The target is the bacterial toxin RelG.

Target sequence: MEKLSYEIIYHHEVKNDIAMIPANIRGRIKMAIETRLMTEPLKYGAPLRGTLKKYWKLRVGDYRIVYEVSEAEVIIYKIAHRREIYEESGLIKRILN

Starting antibody Fv, numbered sequentially along each chain: VH: DVQLQESGPSLVKPSQTLSLTCSVTGDSITNQDWSWIRKFPGNRLEYMGFVKPTGSTYYNPSLKSRISITRDTSKNQYYLDLNSVTTEDTATYYCANRIAEYWGQGTLVTVSA VL: DIVLTQSPATLSVTPGNSVSLSCRASQSVSDLLHWYQQKSHESPRLLIKYATESESGIPSRFSGSGSGTDFTLSINSVETEDFGMYFCQQLGVDIATFGGGTKLEIK

In silico complex, binder last:
Amino acid sequence: MEKLSYEIIYHHEVKNDIAMIPANIRGRIKMAIETRLMTEPLKYGAPLRGTLKKYWKLRVGDYRIVYEVSEAEVIIYKIAHRREIYEESGLIKRILN
Amino acid sequence: DVQLQESGPSLVKPSQTLSLTCSVTGDSITNQDWSWIRKFPGNRLEYMGFVKPTGSTYYNPSLKSRISITRDTSKNQYYLDLNSVTTEDTATYYCANRIAEYWGQGTLVTVSA
Amino acid sequence: DIVLTQSPATLSVTPGNSVSLSCRASQSVSDLLHWYQQKSHESPRLLIKYATESESGIPSRFSGSGSGTDFTLSINSVETEDFGMYFCQQLGVDIATFGGGTKLEIK
């Protein structure tokens, strides 16, 4: 009896992202990762636009989790406030590194 | 430090498949994205494609029907297959990481009858 | 498609003088641009990453500037070992592209 589940892989800078987030929001983000991204990442998220159309975002209140989905993995690249997540150059650099 | 070394034939006949190997030392190929880049006579560089640690690939649209990039993580190697070559595929072929920070020495492949 | 246009195609300089090499993108690439040097019979060498950041071990006489569509590689007090080809490369989540190169040669 094995349910479909995704392994979550964090970009090494995500720990710094989380450190800047209020503690009550961190708990909501953790729950969102566990209940939505580990199970149905393509159902609960939405694709980004333009050059980043192969990447996804999940909304948690005013925050966004940017991720990529492969066969059995979800790679989380950035977690930031919706206003800050639109800094495309910084996000691309994370994806490239 | 990461080092890359290309290997494979220096001469390939038209309509055949060009097959190259990149051997990587100093890091595991599962730790980043790896690419193939070629330089034509006349100093024009072309980024051919890359493979991610997950095995997912991205190919230059000009090549996508002919190109395949694969890897063998147990040998720490990744590969280029370019099908149906013509003389216009004559170039120096380089392996590199995705952002082209590390480059192999390059190998000249001539496509000639 | 992003086209990178490098100018001039050839730049002749006397050692000791300073030069600037241009790379122009057909649309904004933000700061996602690398500069490479390639000498005869060698592989390309990364000099400047992300428009302005010097790669480790690169002499301080090399510097990069610009953002968006107009980028410059500057070489202060050119040395004889600097002659060769220089390429710019734009980066993105898809396939990168390269400029046509500038040949730096002795005057």

All structures and outcomes here are computed predictions, not measurements.

## Design 1: Edits across both chains

With heavy Asp33His, heavy Thr54Tyr and light Val93Pro, the antibody is predicted to bind more tightly, and it becomes the parent for the next design.

In CDR-H1, His33 rests against target Asn97, where aspartate had no lasting contact. The larger Tyr54 in CDR-H2 exchanges target Ser70 for Ile9, a more natural partner for a ring. In CDR-L3, Pro93 keeps target Leu52 and Ile92 and adds Thr51, but gives up Tyr55 and Ile95. Any of the three substitutions could be responsible.

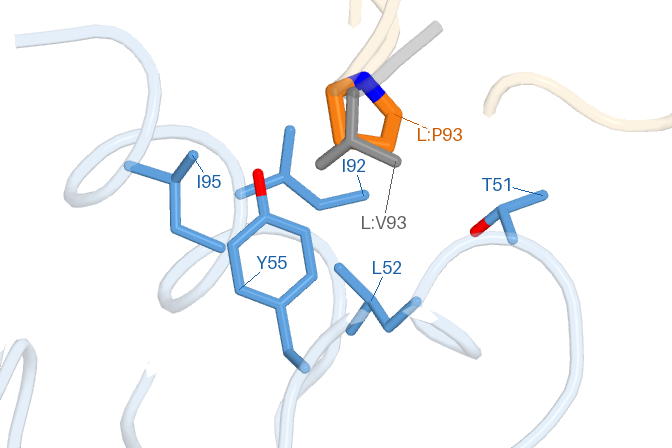
Light Val93Pro beside target Thr51, Leu52 and Ile92, with the old side chain gray, the new one orange and target residues blue. Dashes in these pictures mark polar contacts in a single prediction; the text follows the consensus of the predictions, so the two can differ.

## Design 2: Rings in the CDR3 loops

Heavy Arg98Tyr joins light Leu91Phe, Gly92Ala and Asp94Ala, and predicted affinity decreases sharply.

No reliable pose emerges. In the parent, heavy Arg98, light Leu91 and light Gly92 all border target Leu96, so added bulk may crowd it. Alanine also cannot keep light Asp94's salt bridge to target Lys54. The parent stays.

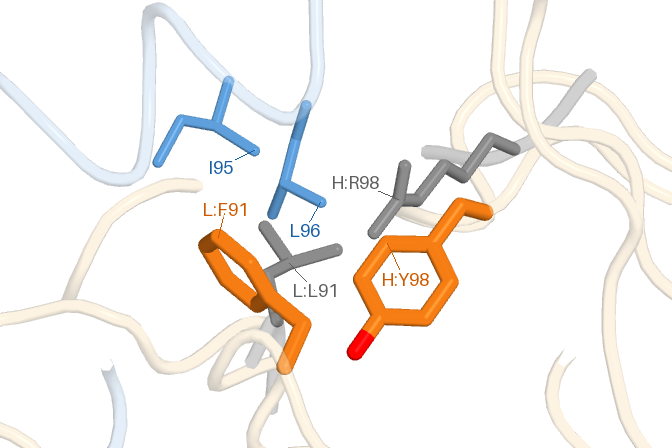
Heavy Arg98Tyr and light Leu91Phe near target Ile95 and Leu96.

## Design 3: Smaller heavy-chain residues

Heavy His33Asn and Arg98Ala are together predicted to impair binding.

Asn33 hydrogen-bonds to the backbone of target Ile95 and Leu96, but Ala98 only grazes the leucine that arginine covered. That loss may matter, although heavy Phe50 and light Leu91 now close around it. Neither substitution is kept.

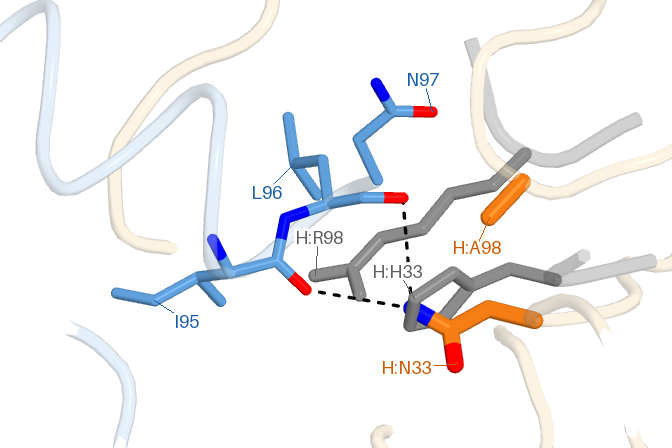
Heavy His33Asn and Arg98Ala with target Ile95, Leu96 and Asn97.

## Design 4: Two tyrosines and a proline

Combining heavy Tyr54Trp with light Tyr50Gln and Pro93Ala is predicted to be very harmful.

The complex is too uncertain to interpret. The substitutions remove the CDR-L2 ring lying against target Lys93, trim the proline beside target Leu52 and enlarge the ring at target Ile9. All are discarded.

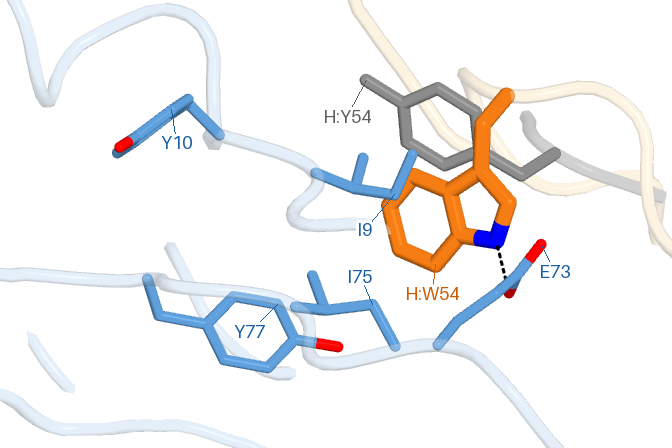
Heavy Tyr54Trp beside target Ile9, Ile75 and Tyr77.

## Design 5: Leucine in CDR-H3

After heavy Arg98Leu and light Ile95Ser, the modelled interface deteriorates, leaving the parent unchanged.

Leu98 still meets target Leu96, while neighbouring heavy Ile99 loses its packing there. Light residue 95 has no stable target contact in either form. Since heavy His33 and Lys52 gain hydrogen bonds, the contacts do not readily explain the result.

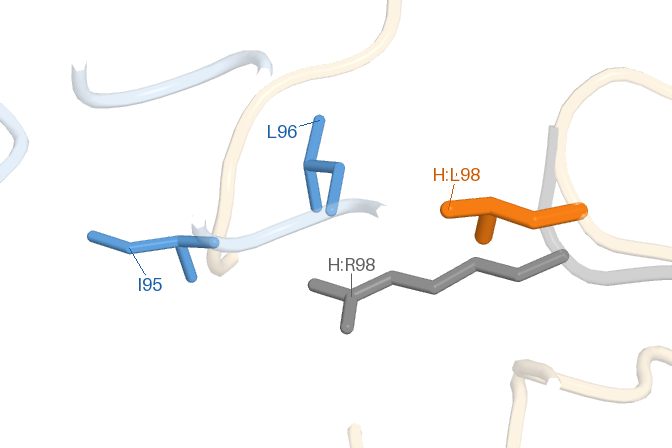
Heavy Arg98Leu next to target Ile95 and Leu96.

## Design 6: Lysine in CDR-H2

Heavy Pro53Lys and light Ile95His are predicted to improve binding, and both carry forward.

Unlike proline, lysine can donate a hydrogen bond, and it makes one to the backbone of target Asn97. Light His95 has no consistent target partner. Elsewhere, heavy His33 engages target Leu96 and the Ile95 backbone, and heavy Lys52 hydrogen-bonds to target Tyr55. These gains may outweigh the loss of heavy Arg98's packing and light Asp94's salt bridge, though similar gains were not enough in Design 5.

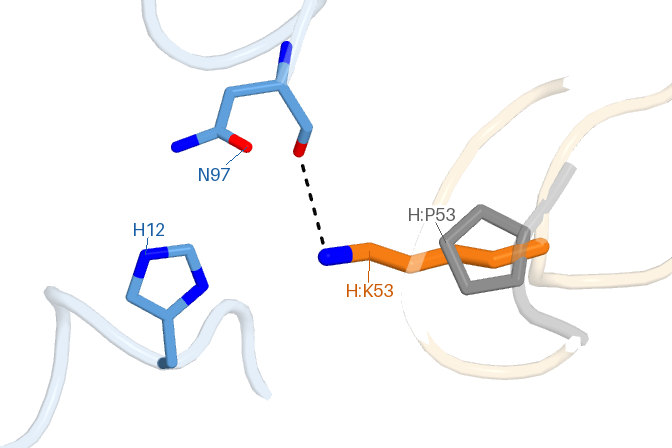
Heavy Pro53Lys with target His12 and Asn97.

## Design 7: Reshaping CDR-H3

This design carries heavy Thr57Ala, Arg98Val and Ile99Leu plus light Ala96Ser. Predicted affinity increases, making it the new parent.

Compact, nonpolar Val98 nestles against target Leu96, which arginine was by now only brushing. Leu99 lightly touches target Leu96 and Asn97, while heavy Ala57 and light Ser96 make no persistent contact. Heavy Lys52 and Tyr58 gain hydrogen bonds to target Tyr77 and Glu68, respectively, and light Asp94 no longer sits near the like-charged Glu68. The benefit may come from this wider adjustment.

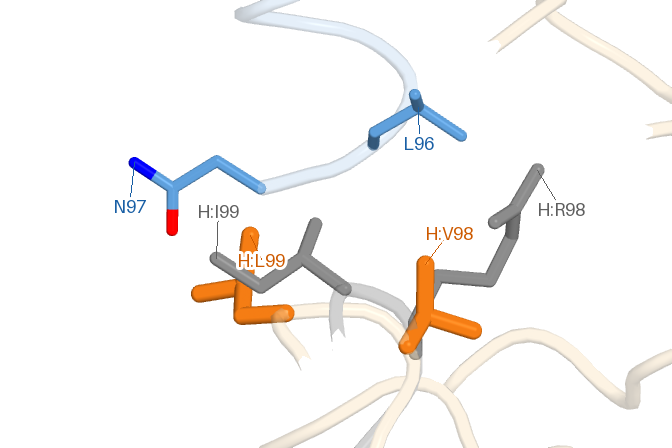
Heavy Ile99Leu and Arg98Val beside target Leu96 and Asn97.

## Design 8: Moving charges around

With heavy Lys52Tyr and light Leu32Val, Gly92Arg and Asp94Glu, the antibody is predicted to bind much more weakly.

Neutral Tyr52 keeps the hydrogen bond to target Tyr55 but loses both the bond to Tyr77 and the salt bridge to Glu68. In CDR-L1, the shorter Val32 retains target Ile92 but not Ser89 or Lys93. New salt bridges, from light Arg92 to target Glu88 and light Glu94 to target Lys54, apparently cannot compensate. The parent stands.

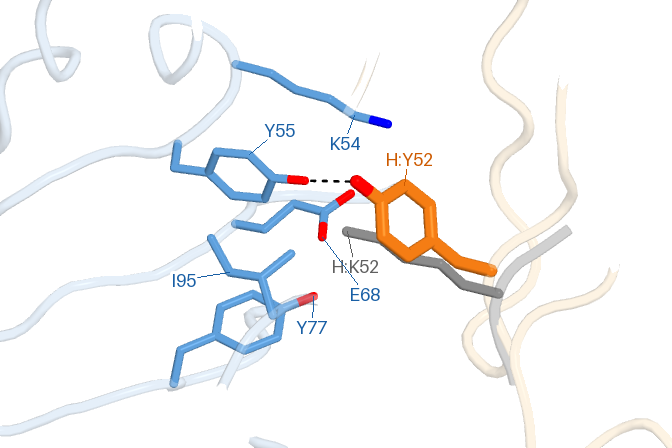
Heavy Lys52Tyr among target Tyr55, Glu68 and Tyr77.

## Design 9: Light-chain aspartates

Heavy Ser56Thr with light Tyr50Asp and Pro93Asp is predicted to impair binding severely, and the set is dropped.

The parent's Pro93 now spans target Thr51, Leu52, Tyr55, Ile92 and Ile95. Asp93 forms a salt bridge with target Lys54, but placing a charge against this largely hydrophobic patch is probably costly. Asp50 touches target Lys93 without forming a salt bridge, and Thr56 remains peripheral.

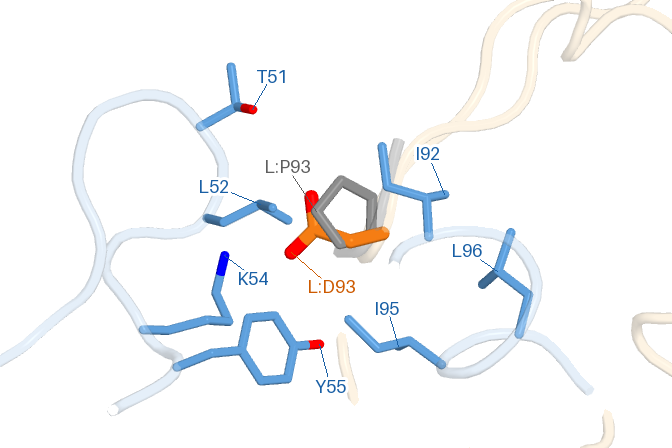
Light Pro93Asp with target Leu52, Lys54, Tyr55 and Ile95.

## Design 10: Proline, lysine and histidine

Heavy Ser56Pro, light Tyr50Lys and light Asp94His come next, and the modelled interface deteriorates markedly.

Lys50 lies against target Lys93, where like charges may repel. His94 trades the hydrogen bond to target Tyr55 for one to the Thr51 backbone. Pro56 stays at the margin, and heavy Val98 loses its hold on target Leu96. Nothing carries forward.

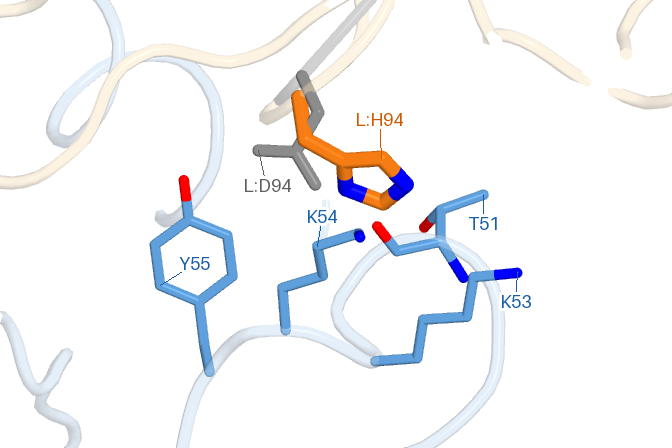
Light Asp94His near target Thr51, Lys54 and Tyr55.

## Design 11: A tyrosine on each chain

Pairing heavy Lys52Tyr with light Leu32Tyr decreases predicted affinity steeply, so the parent is retained.

The antibody cannot be placed with confidence. Tyr52 again lacks the charge to pair with target Glu68, and Tyr32 may be too bulky for leucine's place against target Ser89, Ile92 and Lys93.

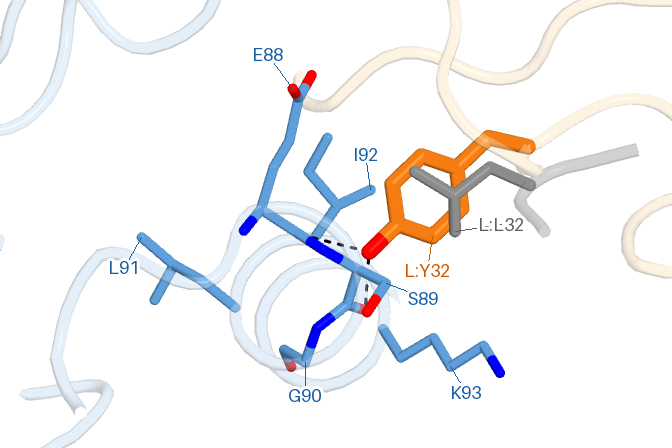
Light Leu32Tyr beside target Ser89, Ile92 and Lys93.

## Design 12: Adjacent leucines in CDR-L3

Light Pro93Leu and Asp94Leu are predicted to be harmful and are not adopted.

Leu93 reaches target Leu96 but leaves Thr51 and Leu52. Leu94 contacts target Thr51 and Lys53, but its side chain cannot hydrogen-bond to Tyr55. Extra hydrophobic surface seems a poor substitute for the parent's fit.

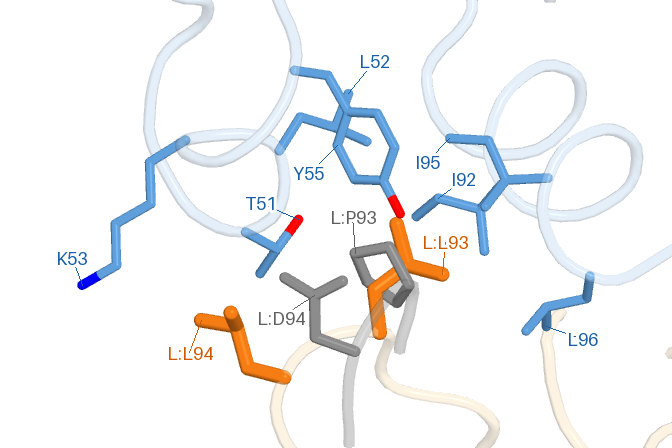
Light Pro93Leu and Asp94Leu with target Thr51, Leu52, Tyr55 and Leu96.

## Design 13: Exchanging rings and branches

A design with heavy Tyr54Leu and Leu99Phe and light Pro93Thr and Asp94Ile is predicted to bind far more weakly.

Without a trustworthy pose, the cause is unclear. It gives up the ring covering target Ile9, Ile75 and Tyr77, the proline on the hydrophobic patch and the aspartate bonded to target Tyr55. The parent remains.

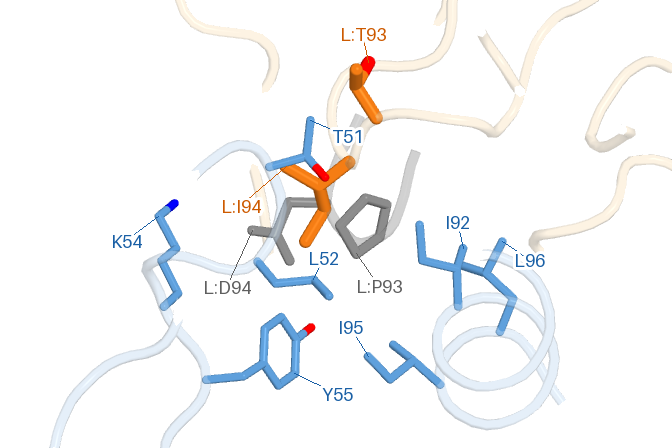
Light Pro93Thr and Asp94Ile, overlaid on the parent's pose, near target Leu52, Lys54 and Tyr55.

## Design 14: Larger in CDR-H2, leaner in CDR-L3

Heavy Tyr54Trp and Tyr58Arg accompany light Leu91Ile and Pro93Gly. Predicted affinity decreases, and the design is set aside.

The heavy-chain contacts look reasonable: Trp54 keeps tyrosine's packing and hydrogen-bonds to target Tyr77, while Arg58 forms a salt bridge with target Glu68. However, light Ile91 and Gly93 only skim the target, and heavy Lys64 approaches the like-charged target Lys54. Looser CDR-L3 packing is a plausible cause.

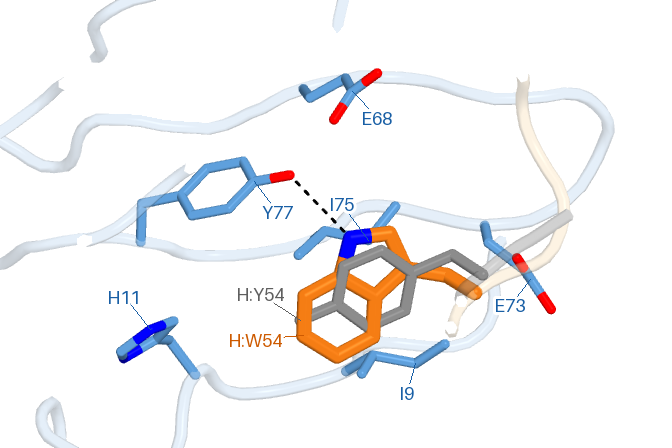
Heavy Tyr54Trp against target Ile9, Ile75 and Tyr77.

## Design 15: More positive charge

Heavy Phe50Lys and Tyr54Val, together with light Asp31Gln and Pro93Arg, are predicted to impair binding greatly.

No dependable complex is modelled. Charges arrive at positions that faced hydrophobic target residues, valine offers less surface than tyrosine, and glutamine cannot reproduce Asp31's salt bridge to target Lys93. None is retained.

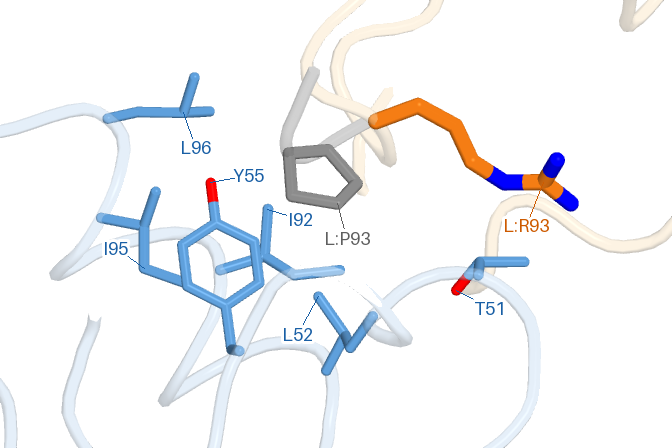
Light Pro93Arg among target Leu52, Tyr55, Ile92 and Ile95.

## Design 16: Light-chain aromatics

With light Ser30Asn, Leu91Trp and Pro93Phe, the modelled interface deteriorates badly, and the parent is kept.

Asn30 in CDR-L1 makes fuller contact with target Ser89, and Trp91 still meets target Leu96. Phe93, despite its size, loses target Tyr55 and Ile95. The rings may stop the loop from seating closely, though the contacts hardly account for so large a drop.

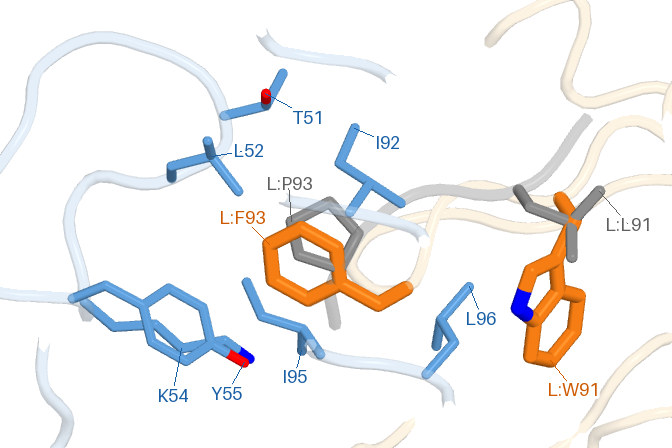
Light Pro93Phe and Leu91Trp near target Tyr55, Ile92, Ile95 and Leu96.

## What RelG wants from a binder

Design 7 is the best overall and is predicted to bind far more tightly than the starting antibody, with a confidently modelled interface. It carries heavy Asp33His, Pro53Lys, Thr54Tyr, Thr57Ala, Arg98Val and Ile99Leu, plus light Val93Pro, Ile95His and Ala96Ser.

Final sequence: VH: DVQLQESGPSLVKPSQTLSLTCSVTGDSITNQHWSWIRKFPGNRLEYMGFVKKYGSAYYNPSLKSRISITRDTSKNQYYLDLNSVTTEDTATYYCANVLAEYWGQGTLVTVSA VL: DIVLTQSPATLSVTPGNSVSLSCRASQSVSDLLHWYQQKSHESPRLLIKYATESESGIPSRFSGSGSGTDFTLSINSVETEDFGMYFCQQLGPDHSTFGGGTKLEIK

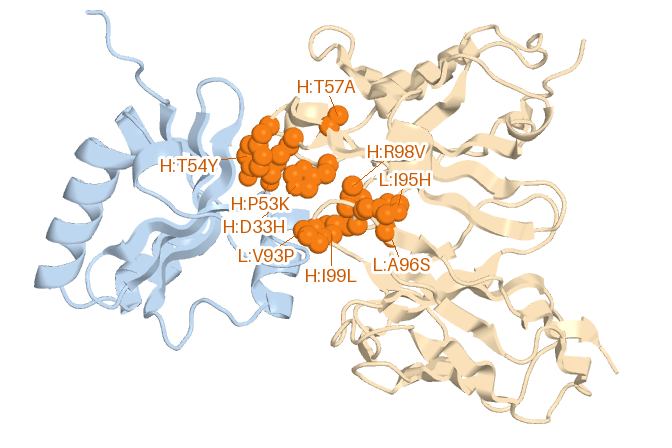
The final complex, with the target pale blue, the binder pale orange and side chains that differ from the start as orange spheres.

Every design changes several residues, so preferences at single positions are inferences. The predictions favor compact nonpolar side chains along the target's C-terminal helix: heavy Val98 and light Leu91 at target Leu96, light Leu32 at target Ile92, and light Pro93 reaching from the helix to target Leu52 and Tyr55. They favor rings at heavy 54, over target Ile9, Ile75 and Tyr77, and at light 50, against target Lys93.

Around this packing, they favor matched polar partners. Heavy Lys52 links target Glu68, Tyr55 and Tyr77, heavy Tyr58 also bonds to Glu68, and heavy His33 holds the target Ile95 backbone. Light Asp31 pairs with target Ser89 and Lys93, and light Asp94 with target Tyr55.

The predictions disfavor designs that put a charge at light 50 or 93, add aromatic bulk at light 32, 91 or 93, or give up heavy Lys52, light Pro93 or light Asp94, even when a new salt bridge comes in exchange.